Student: The target is the FlgD Ig-like domain-containing protein from the FCB group.

Target sequence: MQLKQNYPNPFNPATTIPFALSADLFANGHRPVVSLKIYNVLAQLVATPILQGSGEQVDNLQLSCSSATECSFSAYWDGNVRSTGQQAASGVYIYQLVVDGRRFTKKMIIMK

Starting nanobody: QVQLVETGGGLVQAGGSLRLSCAASGNIGGSDIDGWYRQAPGKQRELVAAIDKDGKTFYADSVQGRFTISRDNAKNAVYLQMNSLTPEDTAVYFCNAFYEDSGLYLGFKFYWGQGTQVTVSS

Predicted starting complex, target first:
């Protein structure tokens, strides 16, 4: 599985966060549980982006895959802090993918 | 445990230059210093410059072309060369670092330095 670099990066105001899951995670009808969370440099949760296609928040979301090798997904973040609806400030942010409890992180940059 | 130490601040006349340094005191493991932020009195801390693990650099519009971030991986240190300073650059400058460890609650943590004062007189 792969957590990929967001694009654009840097971004203003919105970005796409690609990730890929191996078909092995879906073996025997299993559906992995996935979360994608965005944190600021104070380690505060600022958003949970949505899955492109379905529009569901990537928060304990069960995913499906019909590919024999790998399924690719994209999450979208509009750059807004979810609790306030205001745009996130310029800075370094962390996005963390959690797949069945395993964590993967990358950095991204908002530049206004 | 781990401390980031900023040095190189001071008083300088407008148009002048300063070079800030940020180094870790102690072992920070596989963490990287992410860059420089600044905070002026009564204002929120803002990103000034960032450098990623591949050495790619990013700058706030207000400092683009005047400031240069660089990193020495052997010393695990990050520098900020500040040229053509104006009174609007007056602030406390902070460096930070991102640290990953599977034992941490979130799997990661940010470290901050205590800051170094930069004062630019007109």
């Amino acid at each position: 599985m792969q957590l990929k670099q967001n694009y654009p990066n840097p971004f203003n105001p919105a970005t796409t966060i690609p990730f890929a899951l191996s078909a092995d995670l879906f073996a025997n009808g299993h559906r992995p549980v996935v979360s994608l969370k965005i944190y600021n440099v104070l380690a505060q949760l600022v958003a949970t982006p949505i899955l492109q296609g379905s529009g569901e928040q990537v928060d304990n979301l069960q995913l499906s895959c019909s590919s024999a090798t790998e399924c690719s997904f994209s999450a979208y973040w509009d750059g807004n802090v979810r609790s306030t609806g205001q745009q996130a400030a310029s800075g370094v942010y962390i996005y963390q993918l959690v797949v069945d409890g395993r964590r993967f992180t990358k950095k991204m940059i908002i530049m206004k | 445990q781990v401390q980031l130490v900023e040095t190189g601040g001071g008083l300088v006349q407008a148009g002048g230059s300063l070079r800030l340094s940020c180094a870790a005191s102690g072992n920070i493991g596989g963490s990287d210093i992410d860059g420089w932020y600044r905070q002026a009195p009564g204002k929120q801390r803002e990103l000034v410059a960032a450098i990623d693990k591949d050495g790619k650099t990013f700058y706030a519009d207000s400092v683009q072309g005047r400031f240069t971030i660089s990193r020495d991986n052997a010393k695990n240190a990050v520098y900020l060369q500040m040229n053509s300073l104006t009174p609007e650059d007056t602030a406390v400058y902070f460096c930070n670092a991102f640290y990953e460890d599977s034992g941490l609650y979130l799997g990661f943590k940010f470290y901050w330095g205590q800051g170094t004062q930069v004062t630019v007189s007109s």

Tutor: Every structure and binding outcome here is a prediction, with nothing measured.

Student: Numbering sequentially along each chain, the binder's Phe58 in CDR2 rests against target Pro10 and Ile109. Does F58W bind more tightly or more loosely?

Tutor: Neither; it is predicted to bind about as well. Tryptophan meets the same two residues, so the larger ring seems to fit without adding anything.

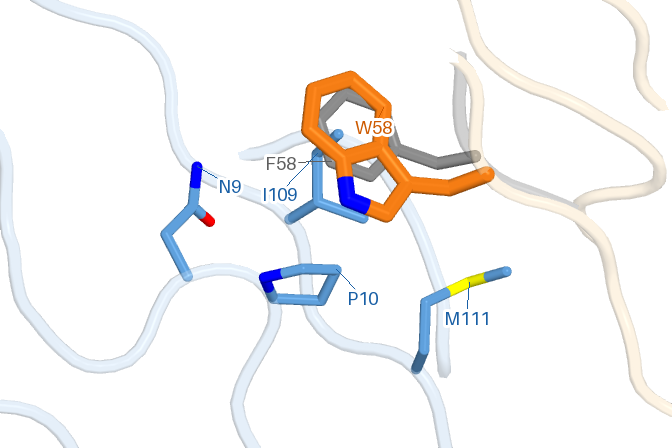
F58W near target Pro10 and Ile109, with the old side chain gray, the new one orange and target residues blue. Throughout, dashed lines are the polar contacts of just the one model drawn; the discussion ignores those that don't recur across predictions.

Student: Glu100 in CDR3 hydrogen-bonds to target Thr105. Does E100Y do anything to binding?

Tutor: Yes, it weakens predicted binding. Tyrosine lies against Thr105 and bonds to its backbone. Losing glutamate's own bond may cost more than the ring gains here.

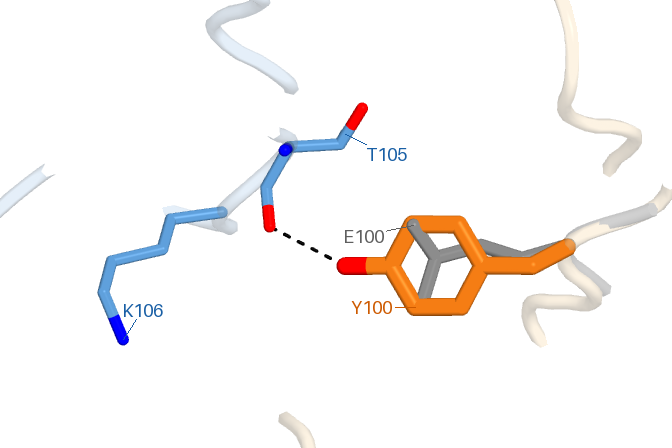
E100Y beside target Thr105 and Lys106.

Student: CDR3's Phe98 sits against target Ile94 and Lys107. What does F98R do?

Tutor: It greatly weakens predicted binding, leaving no reliable pose. A positive charge probably sits badly between a hydrophobic isoleucine and an already positive lysine.

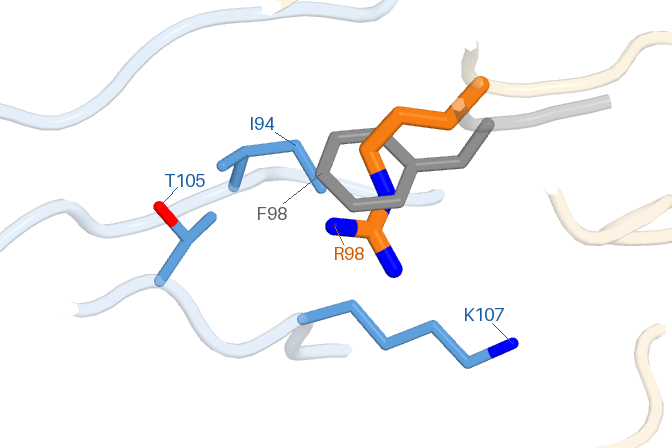
F98R with target Ile94, Thr105 and Lys107.

Student: Ser102 in CDR3 only grazes target Arg103. Is the S102T mutant tighter or looser?

Tutor: Predicted binding is about the same. Threonine also just grazes Arg103, so its extra methyl probably has little to press on.

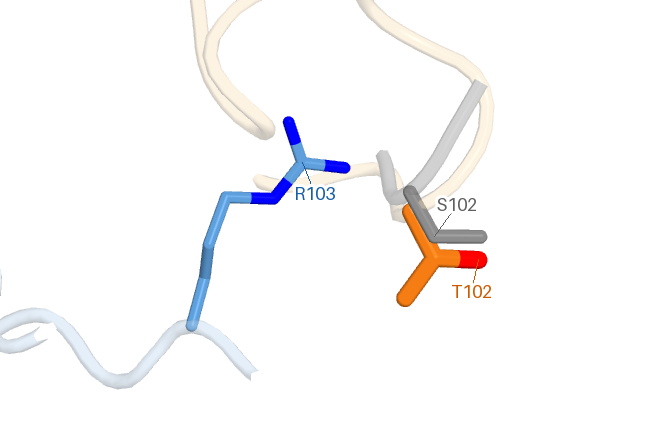
S102T near target Arg103.

Student: Asp52 in CDR2 has no steady target contact, while Glu100 bonds to target Thr105. Does D52E with E100Y change anything?

Tutor: Yes, the pair weakens predicted binding. Glu52 hydrogen-bonds to target Asn9 and touches Ile109, but Tyr100 hardly meets Thr105. E100Y also lost alone, so Glu52's new contacts apparently fail to rescue it.

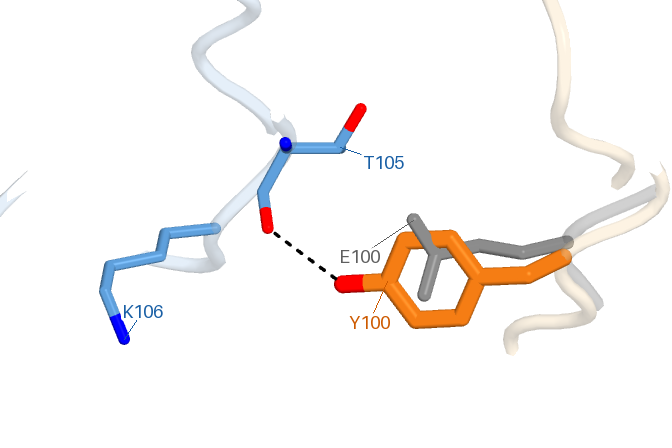
E100Y, from the double mutant, near target Thr105 and Lys106.

Student: Tyr59 in CDR2 brushes target Met111. What does Y59K do?

Tutor: Nothing notable; predicted binding holds steady. Lysine brushes Met111 too, and the binder's Phe108 picks up target Gln96. Position 59 seems too peripheral to matter much.

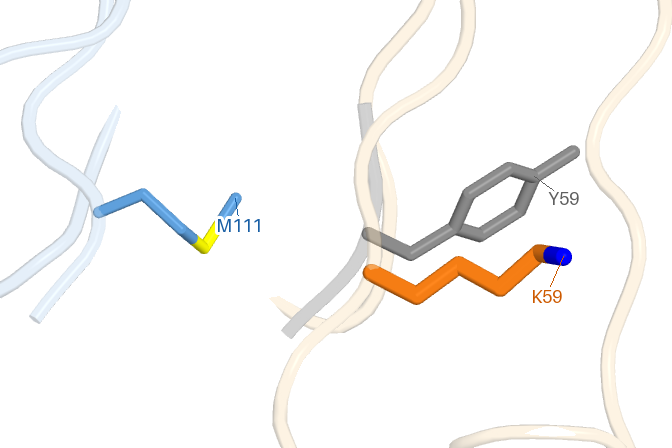
Y59K near target Met111.

Student: CDR3's Phe108 lies against target Tyr39 and Ala43. Does F108L tighten or loosen binding?

Tutor: The prediction is much looser, with no trustworthy pose. Leucine is still hydrophobic, but its branched shape may fit this spot poorly compared with a flat ring.

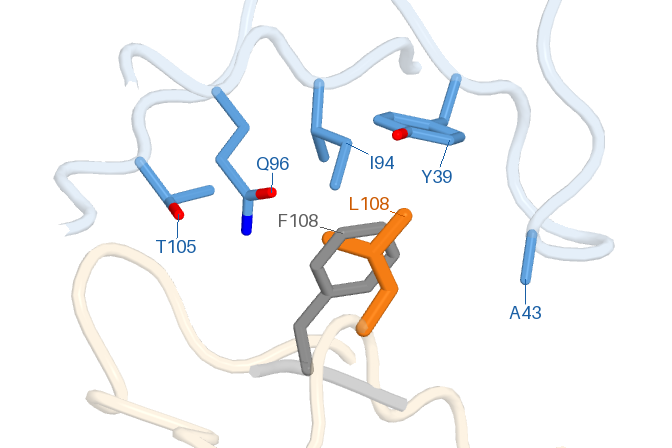
F108L near target Tyr39, Ala43 and Ile94.

Student: Leu106 in CDR3 touches target Tyr39, and its backbone bonds to Gln96. Does L106Y have any effect?

Tutor: Yes, it weakens predicted binding. Tyrosine loses both contacts and only skims target Arg103, although the binder's Phe108 gains Gln96. The bulkier ring probably cannot sit where leucine does.

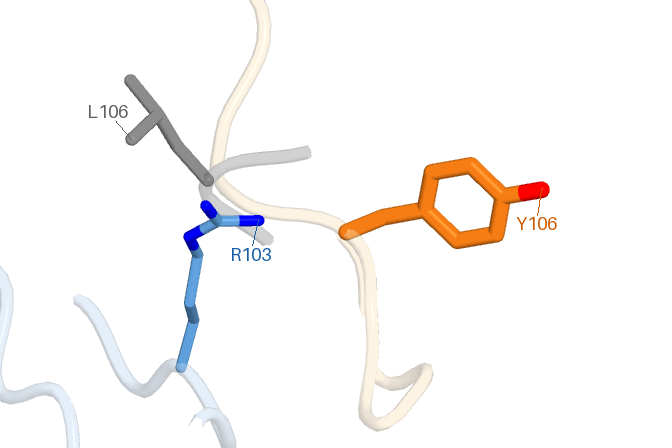
L106Y near target Arg103, with the old binder overlaid on the new pose.

Student: Asp34 in CDR1 presses against target Lys107 and forms a salt bridge with it. Tyr105 in CDR3 bonds through its backbone to target Arg103. What does D34E with Y105P do?

Tutor: It strengthens predicted binding, and this mutant becomes the running best. Glu34 keeps the salt bridge, and Pro105 keeps the backbone bond. Glutamate may reach the lysine more comfortably, or proline may stiffen the loop, but neither swap can be credited alone.

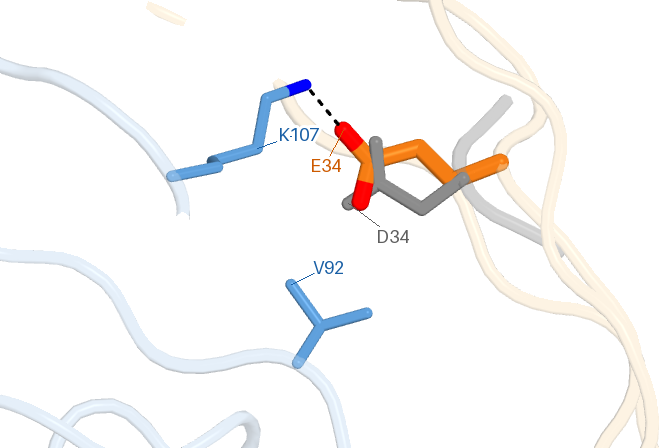
D34E, from the double mutant, with target Val92 and Lys107.

Student: Glu34 now pairs with target Lys107, and CDR3's Gly107 scarcely touches target Arg103. Is E34T with G107L tighter or looser than the running best?

Tutor: Looser, by prediction. Leu107 settles against Arg103, but Thr34 only skims target Val92 and Lys107, and the binder's Ser102 loses a backbone bond to Arg103. The missing salt bridge is a plausible cause, as is losing glycine's flexibility.

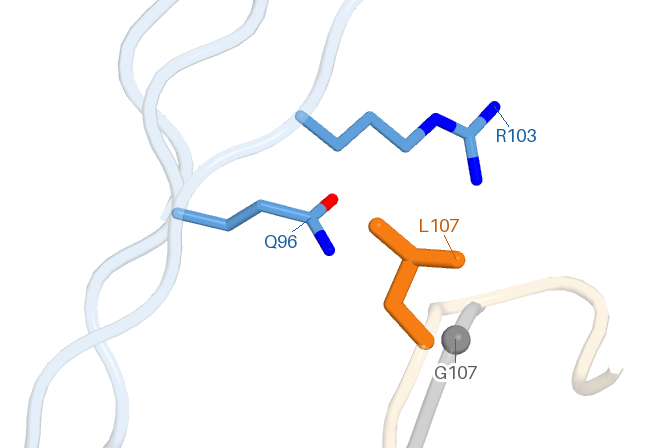
G107L, from the double mutant, near target Gln96 and Arg103.

Student: Phe98 contacts target Ile94 and Lys107, while Phe108 now contacts Tyr39, Ala43 and Ile94. Does F98Y with F108Y do anything?

Tutor: Not really; it is predicted to be neutral. Tyr98 keeps only Lys107, and Tyr108 lies along target Ile94, Thr105, Lys106 and Lys107. The binder's Leu47 and Asp61 gain backbone bonds to target Ser90 and Lys112, while Ser102 and Leu106 lose theirs. These changes seem to cancel.

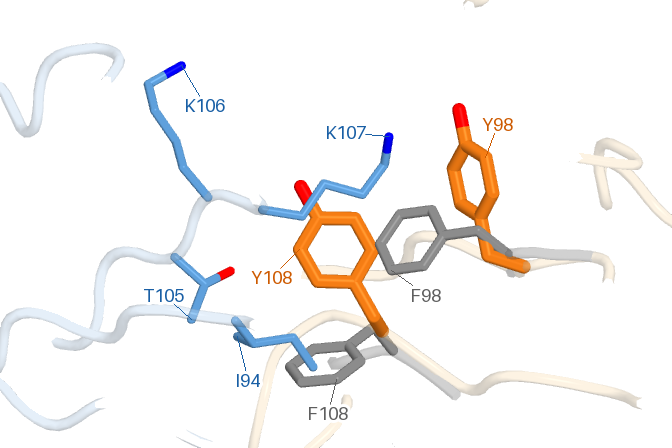
F98Y and F108Y near target Ile94 and Lys107, with the old binder overlaid on the new pose.

Student: Phe58 covers target Pro10 and Ile109, and Phe108 covers Tyr39, Ala43 and Ile94. What does F58Q with F108S do?

Tutor: It sharply weakens predicted binding, and no dependable pose emerges. Replacing both rings with polar groups probably strips too much hydrophobic contact, though each swap's share is unknown.

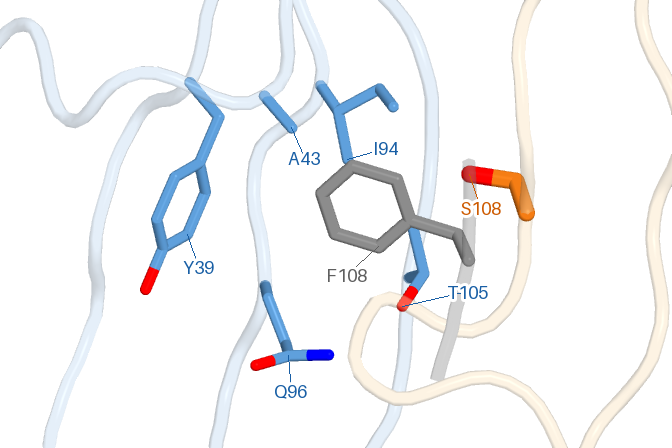
F108S, from the double mutant, near target Tyr39, Ala43 and Ile94.

Student: Take Phe108 alone, on that same patch. Does F108Q bind more tightly or more loosely?

Tutor: Neither, according to the prediction. Glutamine keeps Ile94 and hydrogen-bonds to target Lys107, which also gains a salt bridge from the binder's Asp32. CDR3 loses backbone bonds to target Arg103 and Gln96. A ring is therefore not essential: glutamine seems to compensate with a polar bond that leucine's side chain cannot make.

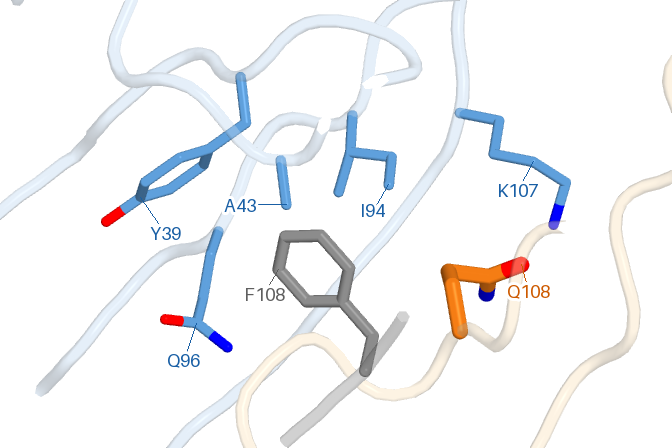
F108Q with target Tyr39, Ile94 and Lys107.

Student: Phe110 in CDR3 rests on target Val41 and Ile94. Does F110Y affect binding?

Tutor: Not really, in the prediction. Tyrosine bonds to Val41's backbone and touches Val41 and Leu42, but leaves Ile94. The binder's Gln44 meets target Ala89, and Leu47 and Asp61 gain their backbone bonds, while Phe108 loses target Tyr39. It looks like an even trade.

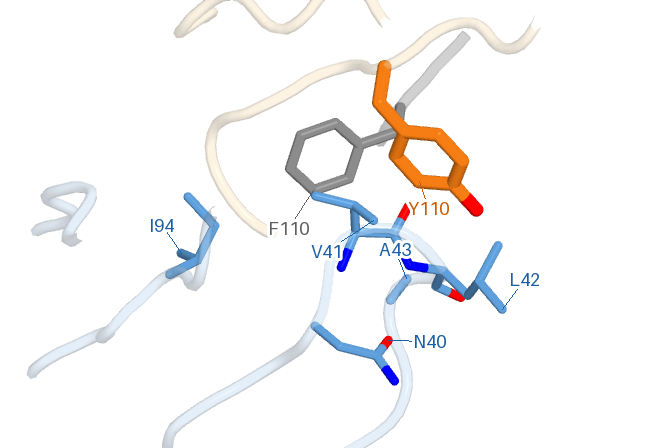
F110Y near target Val41, Leu42 and Ile94.

Student: Phe98 still sits against target Ile94 and Lys107. What does F98L do?

Tutor: It strengthens predicted binding and joins the running best. Leucine touches target Val41 instead. The binder's Gln44, Leu47 and Asp61 gain contacts, while Ser102 and Leu106 lose backbone bonds and Phe108 loses Tyr39. Much of that also happens with the neutral F110Y, so contacts alone don't explain the gain. A smaller hydrophobic side chain may simply seat better.

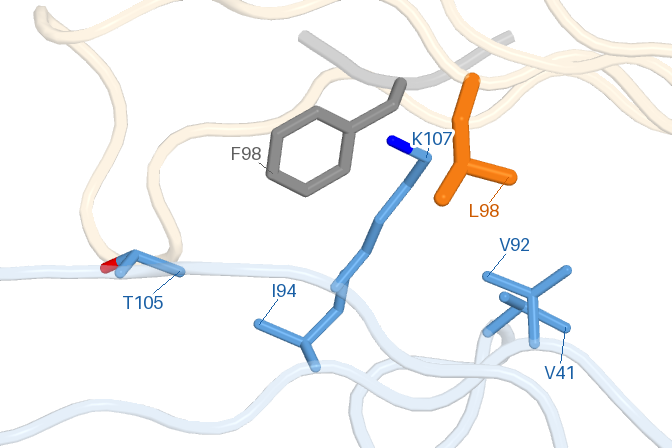
F98L with target Val41, Ile94 and Lys107.

Student: In this running best, Glu100 has no steady target contact. Does E100Y make it tighter or looser?

Tutor: Tighter, by prediction, so the swap is kept. Tyrosine lies against target Thr105, the binder's Leu98 shifts from Val41 to Ile94 and Lys107, and Leu106 regains its backbone bond to Gln96. This swap hurt when glutamate had a hydrogen bond to give up. With that bond already gone, the ring's contact is plausibly a net gain.

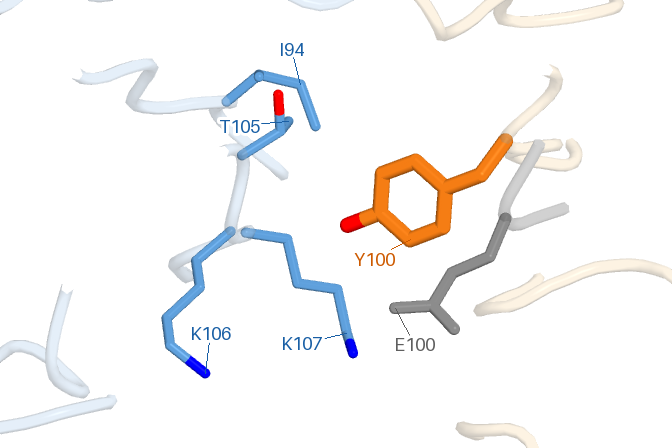
E100Y with target Ile94, Thr105 and Lys107.

Student: Which design is best overall?

Tutor: The one carrying D34E, F98L, E100Y and Y105P. It is predicted to bind far better than the start, with a confidently modelled interface.

Final sequence: QVQLVETGGGLVQAGGSLRLSCAASGNIGGSDIEGWYRQAPGKQRELVAAIDKDGKTFYADSVQGRFTISRDNAKNAVYLQMNSLTPEDTAVYFCNALYYDSGLPLGFKFYWGQGTQVTVSS

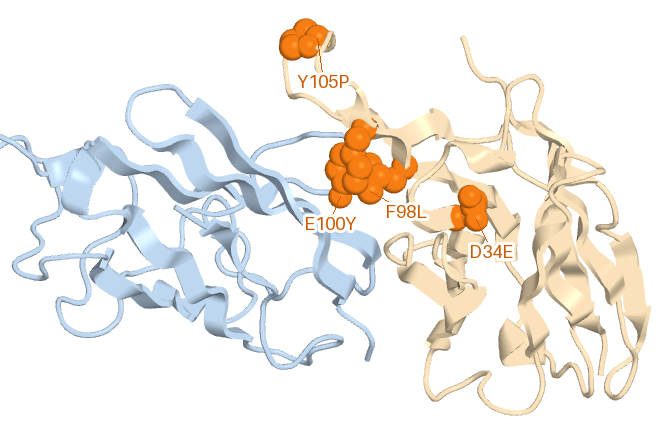
The final complex, with the target pale blue, the binder pale orange and the changed side chains as orange spheres.

Student: What does this target want from a binder?

Tutor: The predictions favor hydrophobic cover over target Tyr39, Val41, Val92 and Ile94, supplied by the binder's Tyr37, Leu98, Leu106, Phe108, Phe110 and Trp112. They also favor an aromatic residue at binder position 58, against target Pro10 and Ile109. Leucine suits position 98, and tyrosine suits 100 in the later design, where glutamate no longer bonds.

Target Lys107 appears to want an acidic CDR1 partner, which in the final model is Asp32 rather than Glu34. Backbone bonds from the binder's Leu47, Asp61, Pro105 and Leu106 reach target Ser90, Lys112, Arg103 and Gln96, respectively.

The predictions disfavor arginine at binder position 98, tyrosine at 106, leucine at 108, and the pairs E34T with G107L and F58Q with F108S.